The target is a ribbon-helix-helix domain-containing protein from Alphaproteobacteria.

Target sequence: MAANGDRGGGPPSPAPPFAAPVKRSITIAGHQTAISLEPIFWDALRARAALEGLPINALIARIDVERLAAPDPPNLASAVRCWLFSLGEDKNSSQ

Starting minibinder: SEAERLYLFSLMYLTVIGTFRDNGGSKKLGEKAIELVSKSKRSREAFPNFDEIIEAMREYIKAA

The two are predicted to dock like this:
């Protein structure tokens, strides 16, 4: 069963999984940077920022520092997606 | 659960395809994203066809 289990068992609030990317301007270190992310990732960013008690832009800035330290880094949006994906794996390792 | 499977599939798909697409069709970066998602224990447990999903992503990037 690939993608279309259209069951009404409490859909993720808010957006559908494959909704188009939403572009937002995020301030990083005093400079505005445009980032396009699907709502599933914006929601994950908001949730994680709230958990850590940080504004979203501070969380993204931290991810950007990690991104730039890597050789041949992906763009910021991709780094955010990868970071959020890896975070879910950490939650599954018994906390 | 079906909601969790949909969520995990969306995360895998958008992470891999987003990385490949958003970096100029970089096969190197797309393959790194596949490597990341291929290590997901929660996704492997959620999808009996997990290896087929991973291989389809590899073939997509290879053919592009």
């Amino acid at each position: 069963m690939a993608a279309n289990g259209d069951r009404g068992g409490g859909p993720p609030s808010p957006a559908p999984p494959f909704a188009a990317p939403v572009k937002r301007s995020i301030t990083i270190a005093g400079h505005q940077t445009a980032i396009s992310l699907e709502p599933i990732f914006w929601d994950a960013l908001r949730a994680r920022a709230a958990l850590e008690g940080l504004p979203i832009n501070a969380l993204i800035a931290r991810i950007d520092v990690e991104r730039l330290a890597a050789p041949d880094p992906p763009n910021l949006a991709s780094a955010v997606r990868c970071w959020l994906f890896s975070l879910g794996e950490d939650k599954n390792s018994s906390q | 659960s079906e909601a969790e499977r949909l969520y995990l599939f969306s995360l895998m798909y958008l992470t891999v395809i987003g990385t490949f697409r958003d970096n100029g069709g970089s096969k190197k970066l797309g393959e790194k994203a596949i490597e990341l998602v291929s290590k997901s224990k929660r996704s492997r447990e959620a999808f009996p066809n997990f290896d087929e999903i991973i291989e389809a992503m590899r073939e997509y990037i290879k053919a592009a």

All structures and outcomes here are computed predictions, and none has been confirmed by experiment.

## Mutant 1: T19I

Does T19I compromise binding?

Prediction: Yes, modelled binding weakens, so the starting design remains the baseline. Thr19, in the binder's first helix, rests against target Ser78. Isoleucine keeps that contact and reaches target Pro74, but binder Leu29 loses its own contact with Pro74. The larger side chain may simply displace a neighbour.

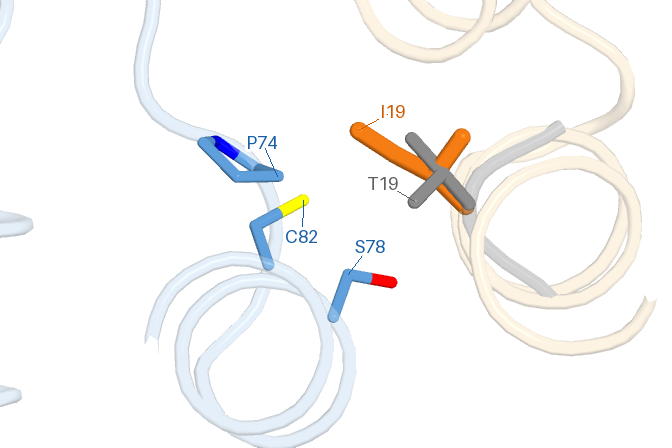
T19I beside target Pro74, Ser78 and Cys82, with the old side chain gray, the new one orange and target residues blue. Here and below, any dashes link polar atoms that lie close in one sampled model; the text goes by what most predictions agree on, which may be fewer bonds.

## Mutant 2: S40Y

Should we expect S40Y to leave binding intact, or change it?

Prediction: Change it, much for the worse. Ser40, in a binder loop, sits against target Phe85 and hydrogen-bonds to target Glu89. With tyrosine, the binder cannot be placed reliably, which suggests there is room for a small hydroxyl side chain but not a ring.

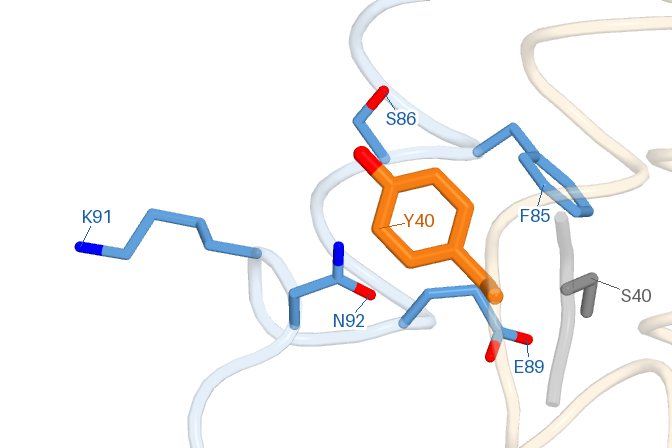
S40Y near target Phe85, Ser86 and Glu89.

## Mutant 3: R42K

Does R42K improve complementarity at the interface?

Prediction: No, computed binding worsens. Arg42, in the binder's third helix, lies against target Gly88, Glu89 and Asn92, forming a salt bridge with Glu89. Lysine makes only a hydrogen bond to the Gly88 backbone. Positive charge alone apparently cannot replace arginine's broad guanidinium group.

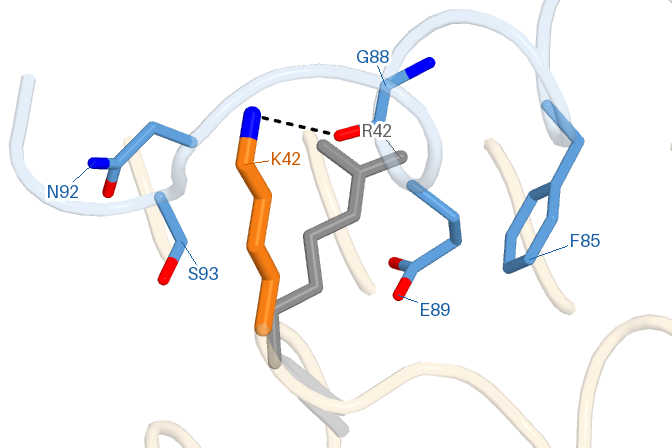
R42K near target Gly88, Glu89 and Asn92.

## Mutant 4: L11P and K41R

After L11P and K41R, how well does this binder bind?

Prediction: Probably less well than before. Binder Pro11 still meets target Ile40, Phe41 and Phe85, and binder Arg41 keeps the backbone hydrogen bond to target Glu89. Binder Arg42 gains a hydrogen bond to target Gly88, but binder Leu6 and Tyr13 lose target Pro17 and Phe18, respectively. Proline may distort the first helix, though neither mutation is tested alone.

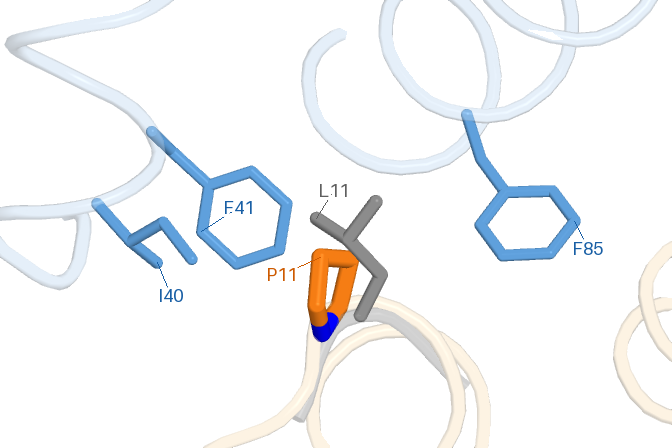
L11P near target Ile40, Phe41 and Phe85.

## Mutant 5: L6K and S10Y

With L6K and S10Y, would you call the binder stronger or weaker?

Prediction: Neither; it is expected to be comparable, and the baseline stays. In the binder's first helix, Leu6 and Ser10 both touch target Pro17. Tyr10 spreads across target Pro16, Pro17, Phe18 and Ile40 and hydrogen-bonds to the backbone of Pro17 and Ala19, while binder Lys6 holds no lasting contact. Gain and loss may cancel.

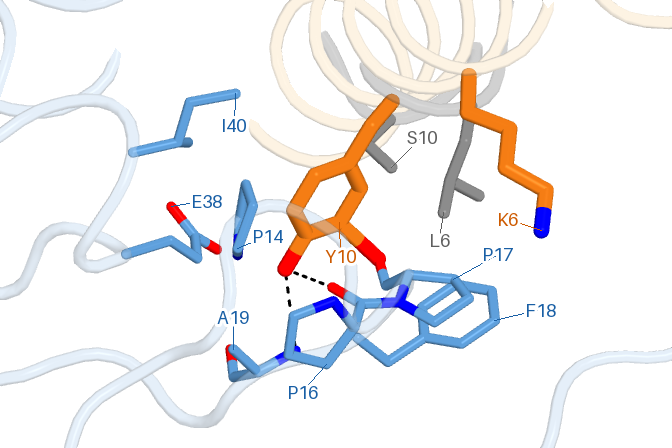
S10Y and L6K near target Pro16, Pro17, Phe18, Ala19 and Ile40.

## Mutant 6: Y13L

Does Y13L cost us anything in binding?

Prediction: No, it gains predicted binding and becomes the baseline. Tyrosine and leucine at this first-helix position both lean on target Phe18. A compact hydrophobic side chain may fit that ring more comfortably, but the unchanged contact does not explain the gain.

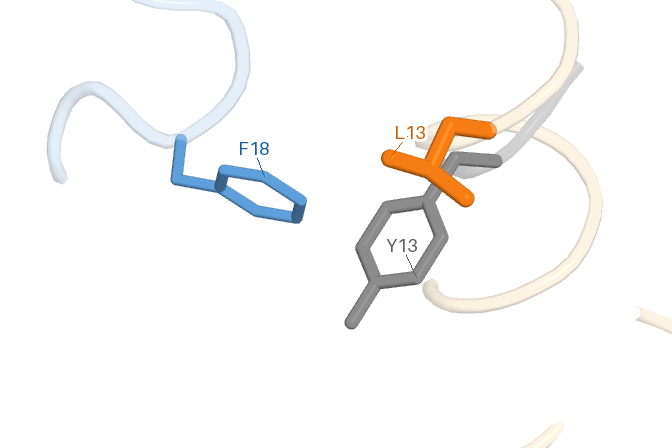
Y13L beside target Phe18.

## Mutant 7: L14E

Can you tell whether L14E compromises binding?

Prediction: It does, severely, leaving no dependable modelled complex. Leu14, in the binder's first helix, nestles against target Phe18, Glu38 and Phe41. Glutamate would put a negative charge between aromatic rings and beside another acid, probably causing repulsion as well as a costly loss of surrounding water.

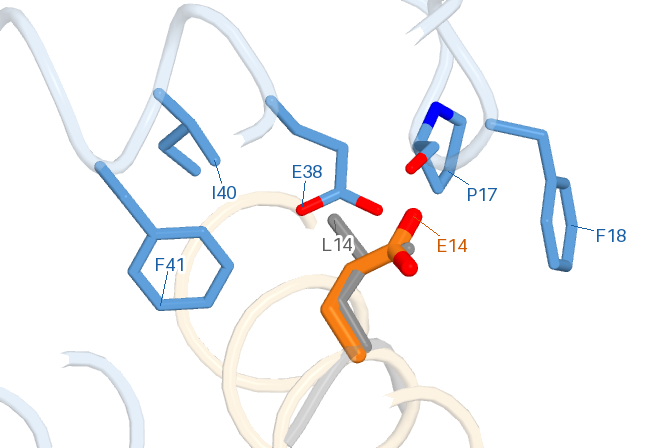
L14E laid onto the earlier design's pose, near target Phe18, Glu38 and Phe41.

## Mutant 8: L14Q and T19I

Should we expect L14Q with T19I to preserve binding, or change it?

Prediction: Change it, for the better, and both mutations join the baseline. Binder Gln14 keeps target Phe41 but trades Phe18 and Glu38 for Ile40. Binder Ile19 touches target Arg81 as well as Ser78. Nearby, binder Ile17 picks up target Phe18, and binder Asp22 gains packing against target Arg81 and a hydrogen bond to Asn75. In exchange, binder Thr15 loses target Cys82, and binder Asn23 loses target Pro74 and the Asn75 backbone.

Since T19I alone is unfavorable in the starting design, the gain plausibly comes from the neutral glutamine or from the combination.

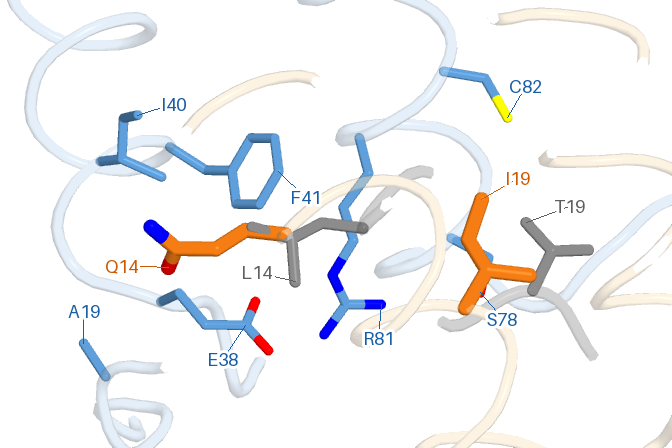
L14Q and T19I near target Ile40, Phe41, Ser78 and Arg81.

## Mutant 9: G18N and L36H

Do G18N and L36H improve the fit to the target?

Prediction: No, modelled binding worsens sharply, and the binder's placement becomes uncertain. Binder Gly18 only grazes target Glu38 and Arg81, while Leu36, in the binder's second helix, covers target Cys82 and Phe85. Asparagine may crowd the first site, or polar histidine may suit the second, hydrophobic site poorly.

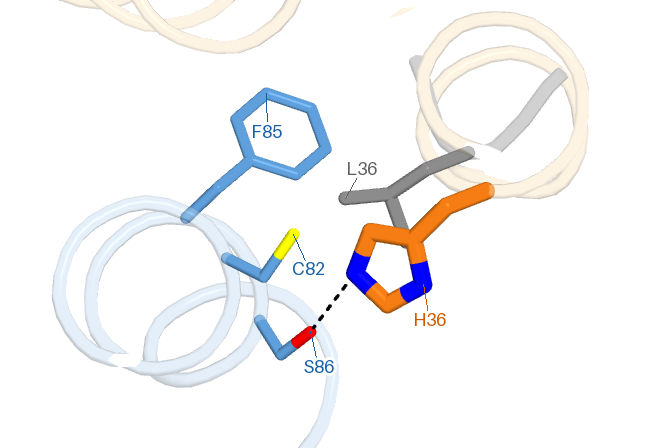
L36H near target Cys82, Phe85 and Ser86.

## Mutant 10: L6E and L29S

After L6E and L29S, how well does the binder hold the target?

Prediction: Probably better than before, and both are carried forward. In this baseline, neither binder Leu6 (first helix) nor Leu29 (second helix) touches the target consistently, and nor do their replacements, so contacts offer no explanation. Making idle leucines polar may suit the binder's own surface.

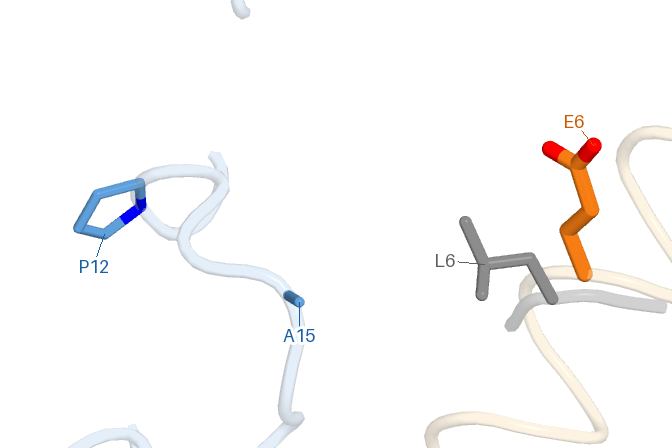
L6E with target Pro12 and Ala15.

## Mutant 11: Q14P

If Q14P were made, would the binder be stronger or weaker?

Prediction: Much weaker, with no convincing modelled arrangement. Binder Gln14 lies against target Ile40 and Phe41 from the middle of the first helix. Proline lacks the backbone hydrogen-bond donor a helix needs and probably bends this part of the binding face.

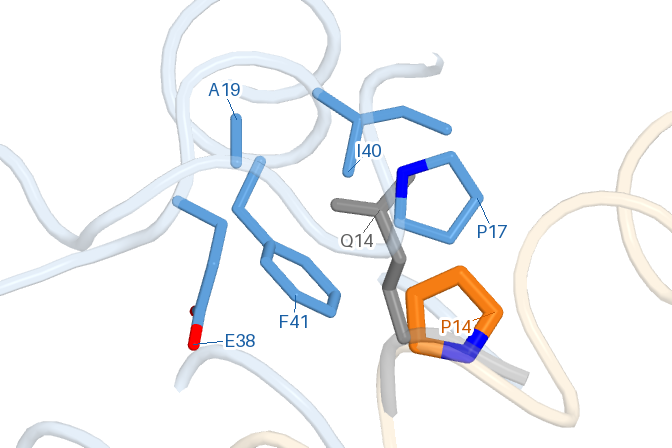
Q14P near target Glu38, Ile40 and Phe41.

## Mutant 12: V37I

Does V37I cost any binding?

Prediction: No cost; computed binding holds, and the baseline keeps valine. From the binder's second helix, either side chain meets target Phe85. Both are branched and hydrophobic, and the extra carbon seems to add little.

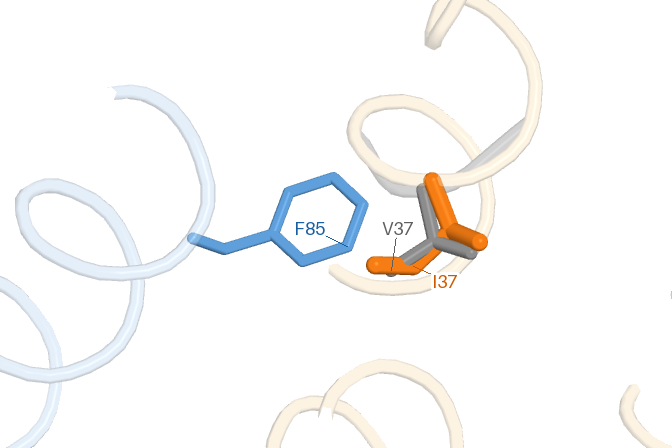
V37I beside target Phe85.

## Mutant 13: Y7F and I19W

Do Y7F and I19W compromise binding?

Prediction: Yes, greatly, and no reliable complex is predicted. In the baseline, binder Tyr7 contacts target Ile40, and binder Ile19 contacts target Ser78 and Arg81. Tryptophan's bulk seems a likelier problem than the loss of tyrosine's hydroxyl, but this mutant cannot separate them.

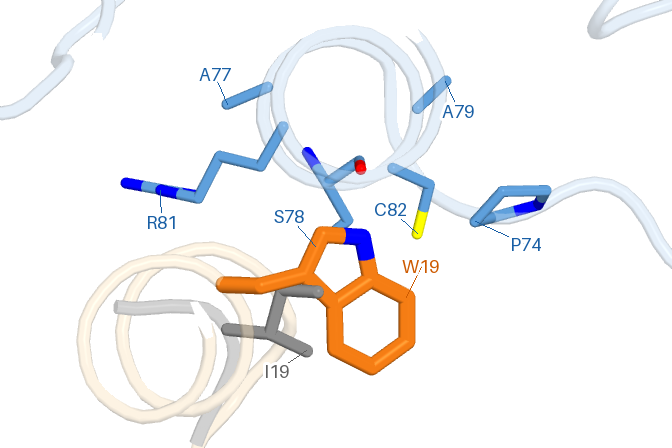
I19W laid onto the earlier design's pose, near target Ser78, Arg81 and Cys82.

## Mutant 14: L36M

Should L36M leave binding intact, or change it?

Prediction: Leave it intact, with the baseline unchanged. Methionine covers target Cys82 and Phe85 as binder Leu36 does, suggesting that this patch accepts another hydrophobic side chain of similar size. Binder Arg42 loses its salt bridge to target Glu89 without an evident net penalty.

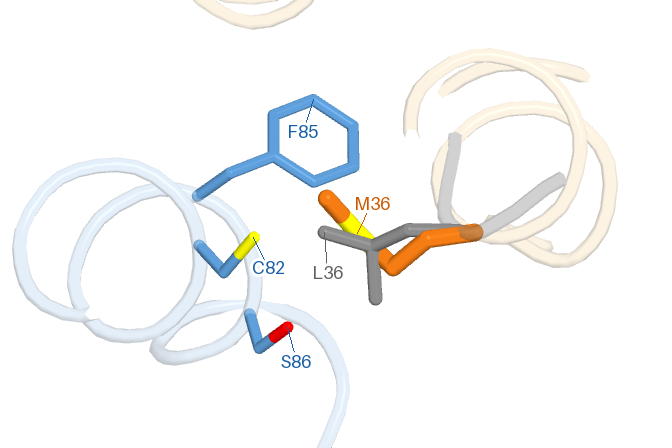
L36M near target Cys82, Phe85 and Ser86.

## Mutant 15: R42H

Does R42H make the interface more complementary?

Prediction: No, expected binding worsens. Binder Arg42 now hydrogen-bonds to the backbone of target Phe85 and holds target Glu89 through both a salt bridge and its own backbone. Histidine keeps only that backbone bond to Glu89, probably because it is shorter and mostly uncharged.

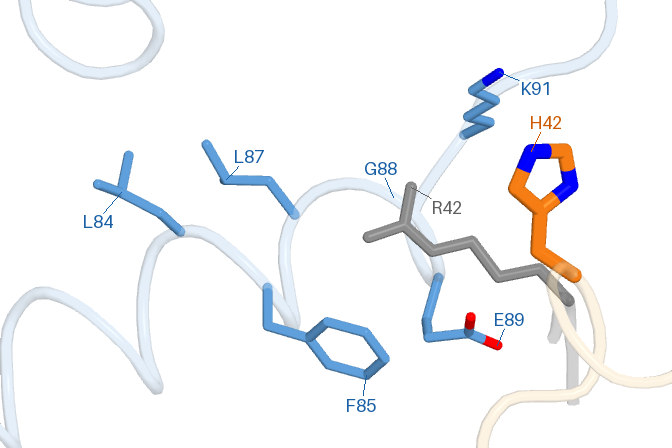
R42H near target Phe85, Gly88 and Glu89.

## Mutant 16: Q14E and T15I

How well does the binder bind after Q14E and T15I?

Prediction: Probably far less well, as it finds no clear position on the target. In the baseline, binder Gln14 meets target Ile40 and Phe41, and binder Thr15 meets target Arg81. The result echoes L14E, again suggesting that an acid is unwelcome near target Glu38, although T15I may contribute.

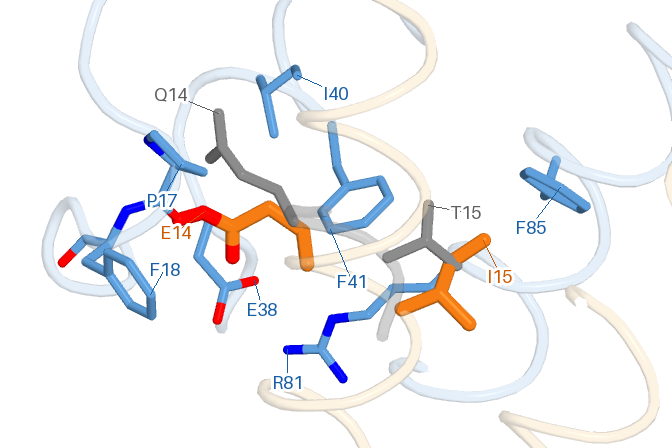
Q14E and T15I near target Glu38, Ile40, Phe41 and Arg81.

## Mutant 17: M12L and I19D

Would M12L with I19D give a stronger or weaker binder?

Prediction: Far weaker, without a trustworthy modelled complex. Binder Met12 normally rests on target Phe85, and binder Ile19 on target Ser78 and Arg81. Aspartate might seem a natural partner for that arginine, but binder Asp22 already sits against it, and a second acid could be costly to bury. M12L may also play a part.

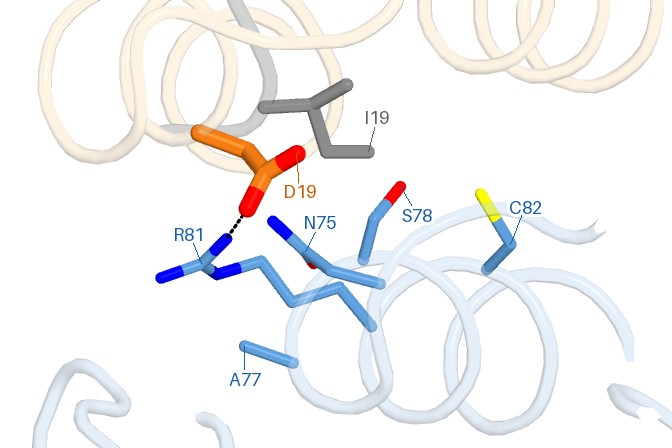
I19D near target Asn75, Ser78 and Arg81.

## Mutant 18: R42K

Does R42K cost us binding in the current baseline?

Prediction: Yes, predicted binding falls, and arginine stays. Binder Lys42 merely brushes target Gly88 and Glu89, giving up the salt bridge and the hydrogen bonds to target Phe85 and Glu89. As before, arginine's reach and multiple hydrogen-bond donors appear to matter.

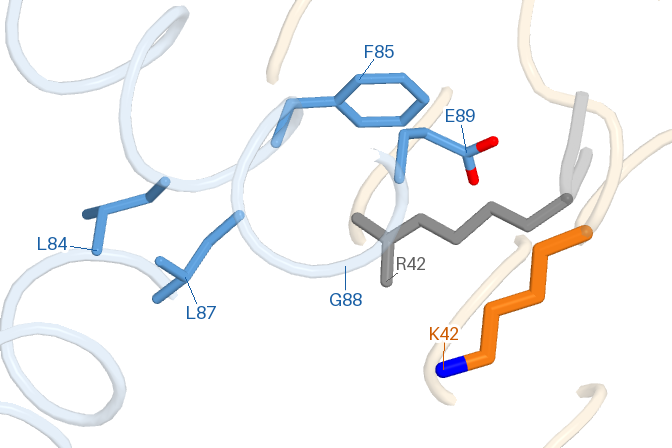
R42K near target Phe85, Gly88 and Glu89.

## What this target wants

The best design carries L6E, Y13L, L14Q, T19I and L29S. Its interface is modelled with confidence, and it is predicted to bind far better than the start.

Final sequence: SEAEREYLFSLMLQTVIGIFRDNGGSKKSGEKAIELVSKSKRSREAFPNFDEIIEAMREYIKAA

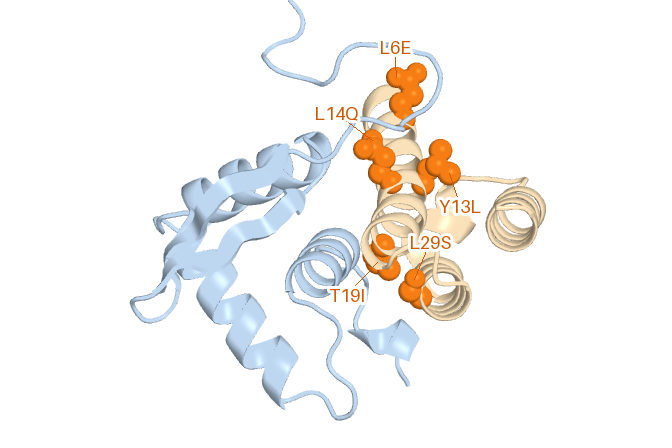
The final complex, with the target pale blue, the binder pale orange and side chains that differ from the start as orange spheres.

The predictions favor hydrophobic cover for target Phe85, supplied by binder Leu11, Met12, Leu36 and Val37, with methionine tolerated at 36 and isoleucine at 37. Binder Tyr7, Leu11 and neutral Gln14 cover the target's Ile40 and Phe41 patch, while binder Ile17 and Arg21 lie against target Phe18. Leucine is preferred to tyrosine at binder position 13.

Polar contacts complete the modelled interface. Binder Asp22 pairs with target Arg81, and binder Asn23 hydrogen-bonds to target Asn75 and Ser78. Target Glu89 is held by the binder's small Ser40, its Lys41 backbone and Arg42, which neither lysine nor histidine matches. Binder Ile19, against target Ser78 and Arg81, is favored only alongside Gln14, and polar residues at binder positions 6 and 29 are favored as a pair.

In the binder, the predictions disfavor glutamate or proline at 14 and a bulky ring at 40. Paired mutations also cast doubt on proline at 11, tryptophan or aspartate at 19, and asparagine at 18 with histidine at 36.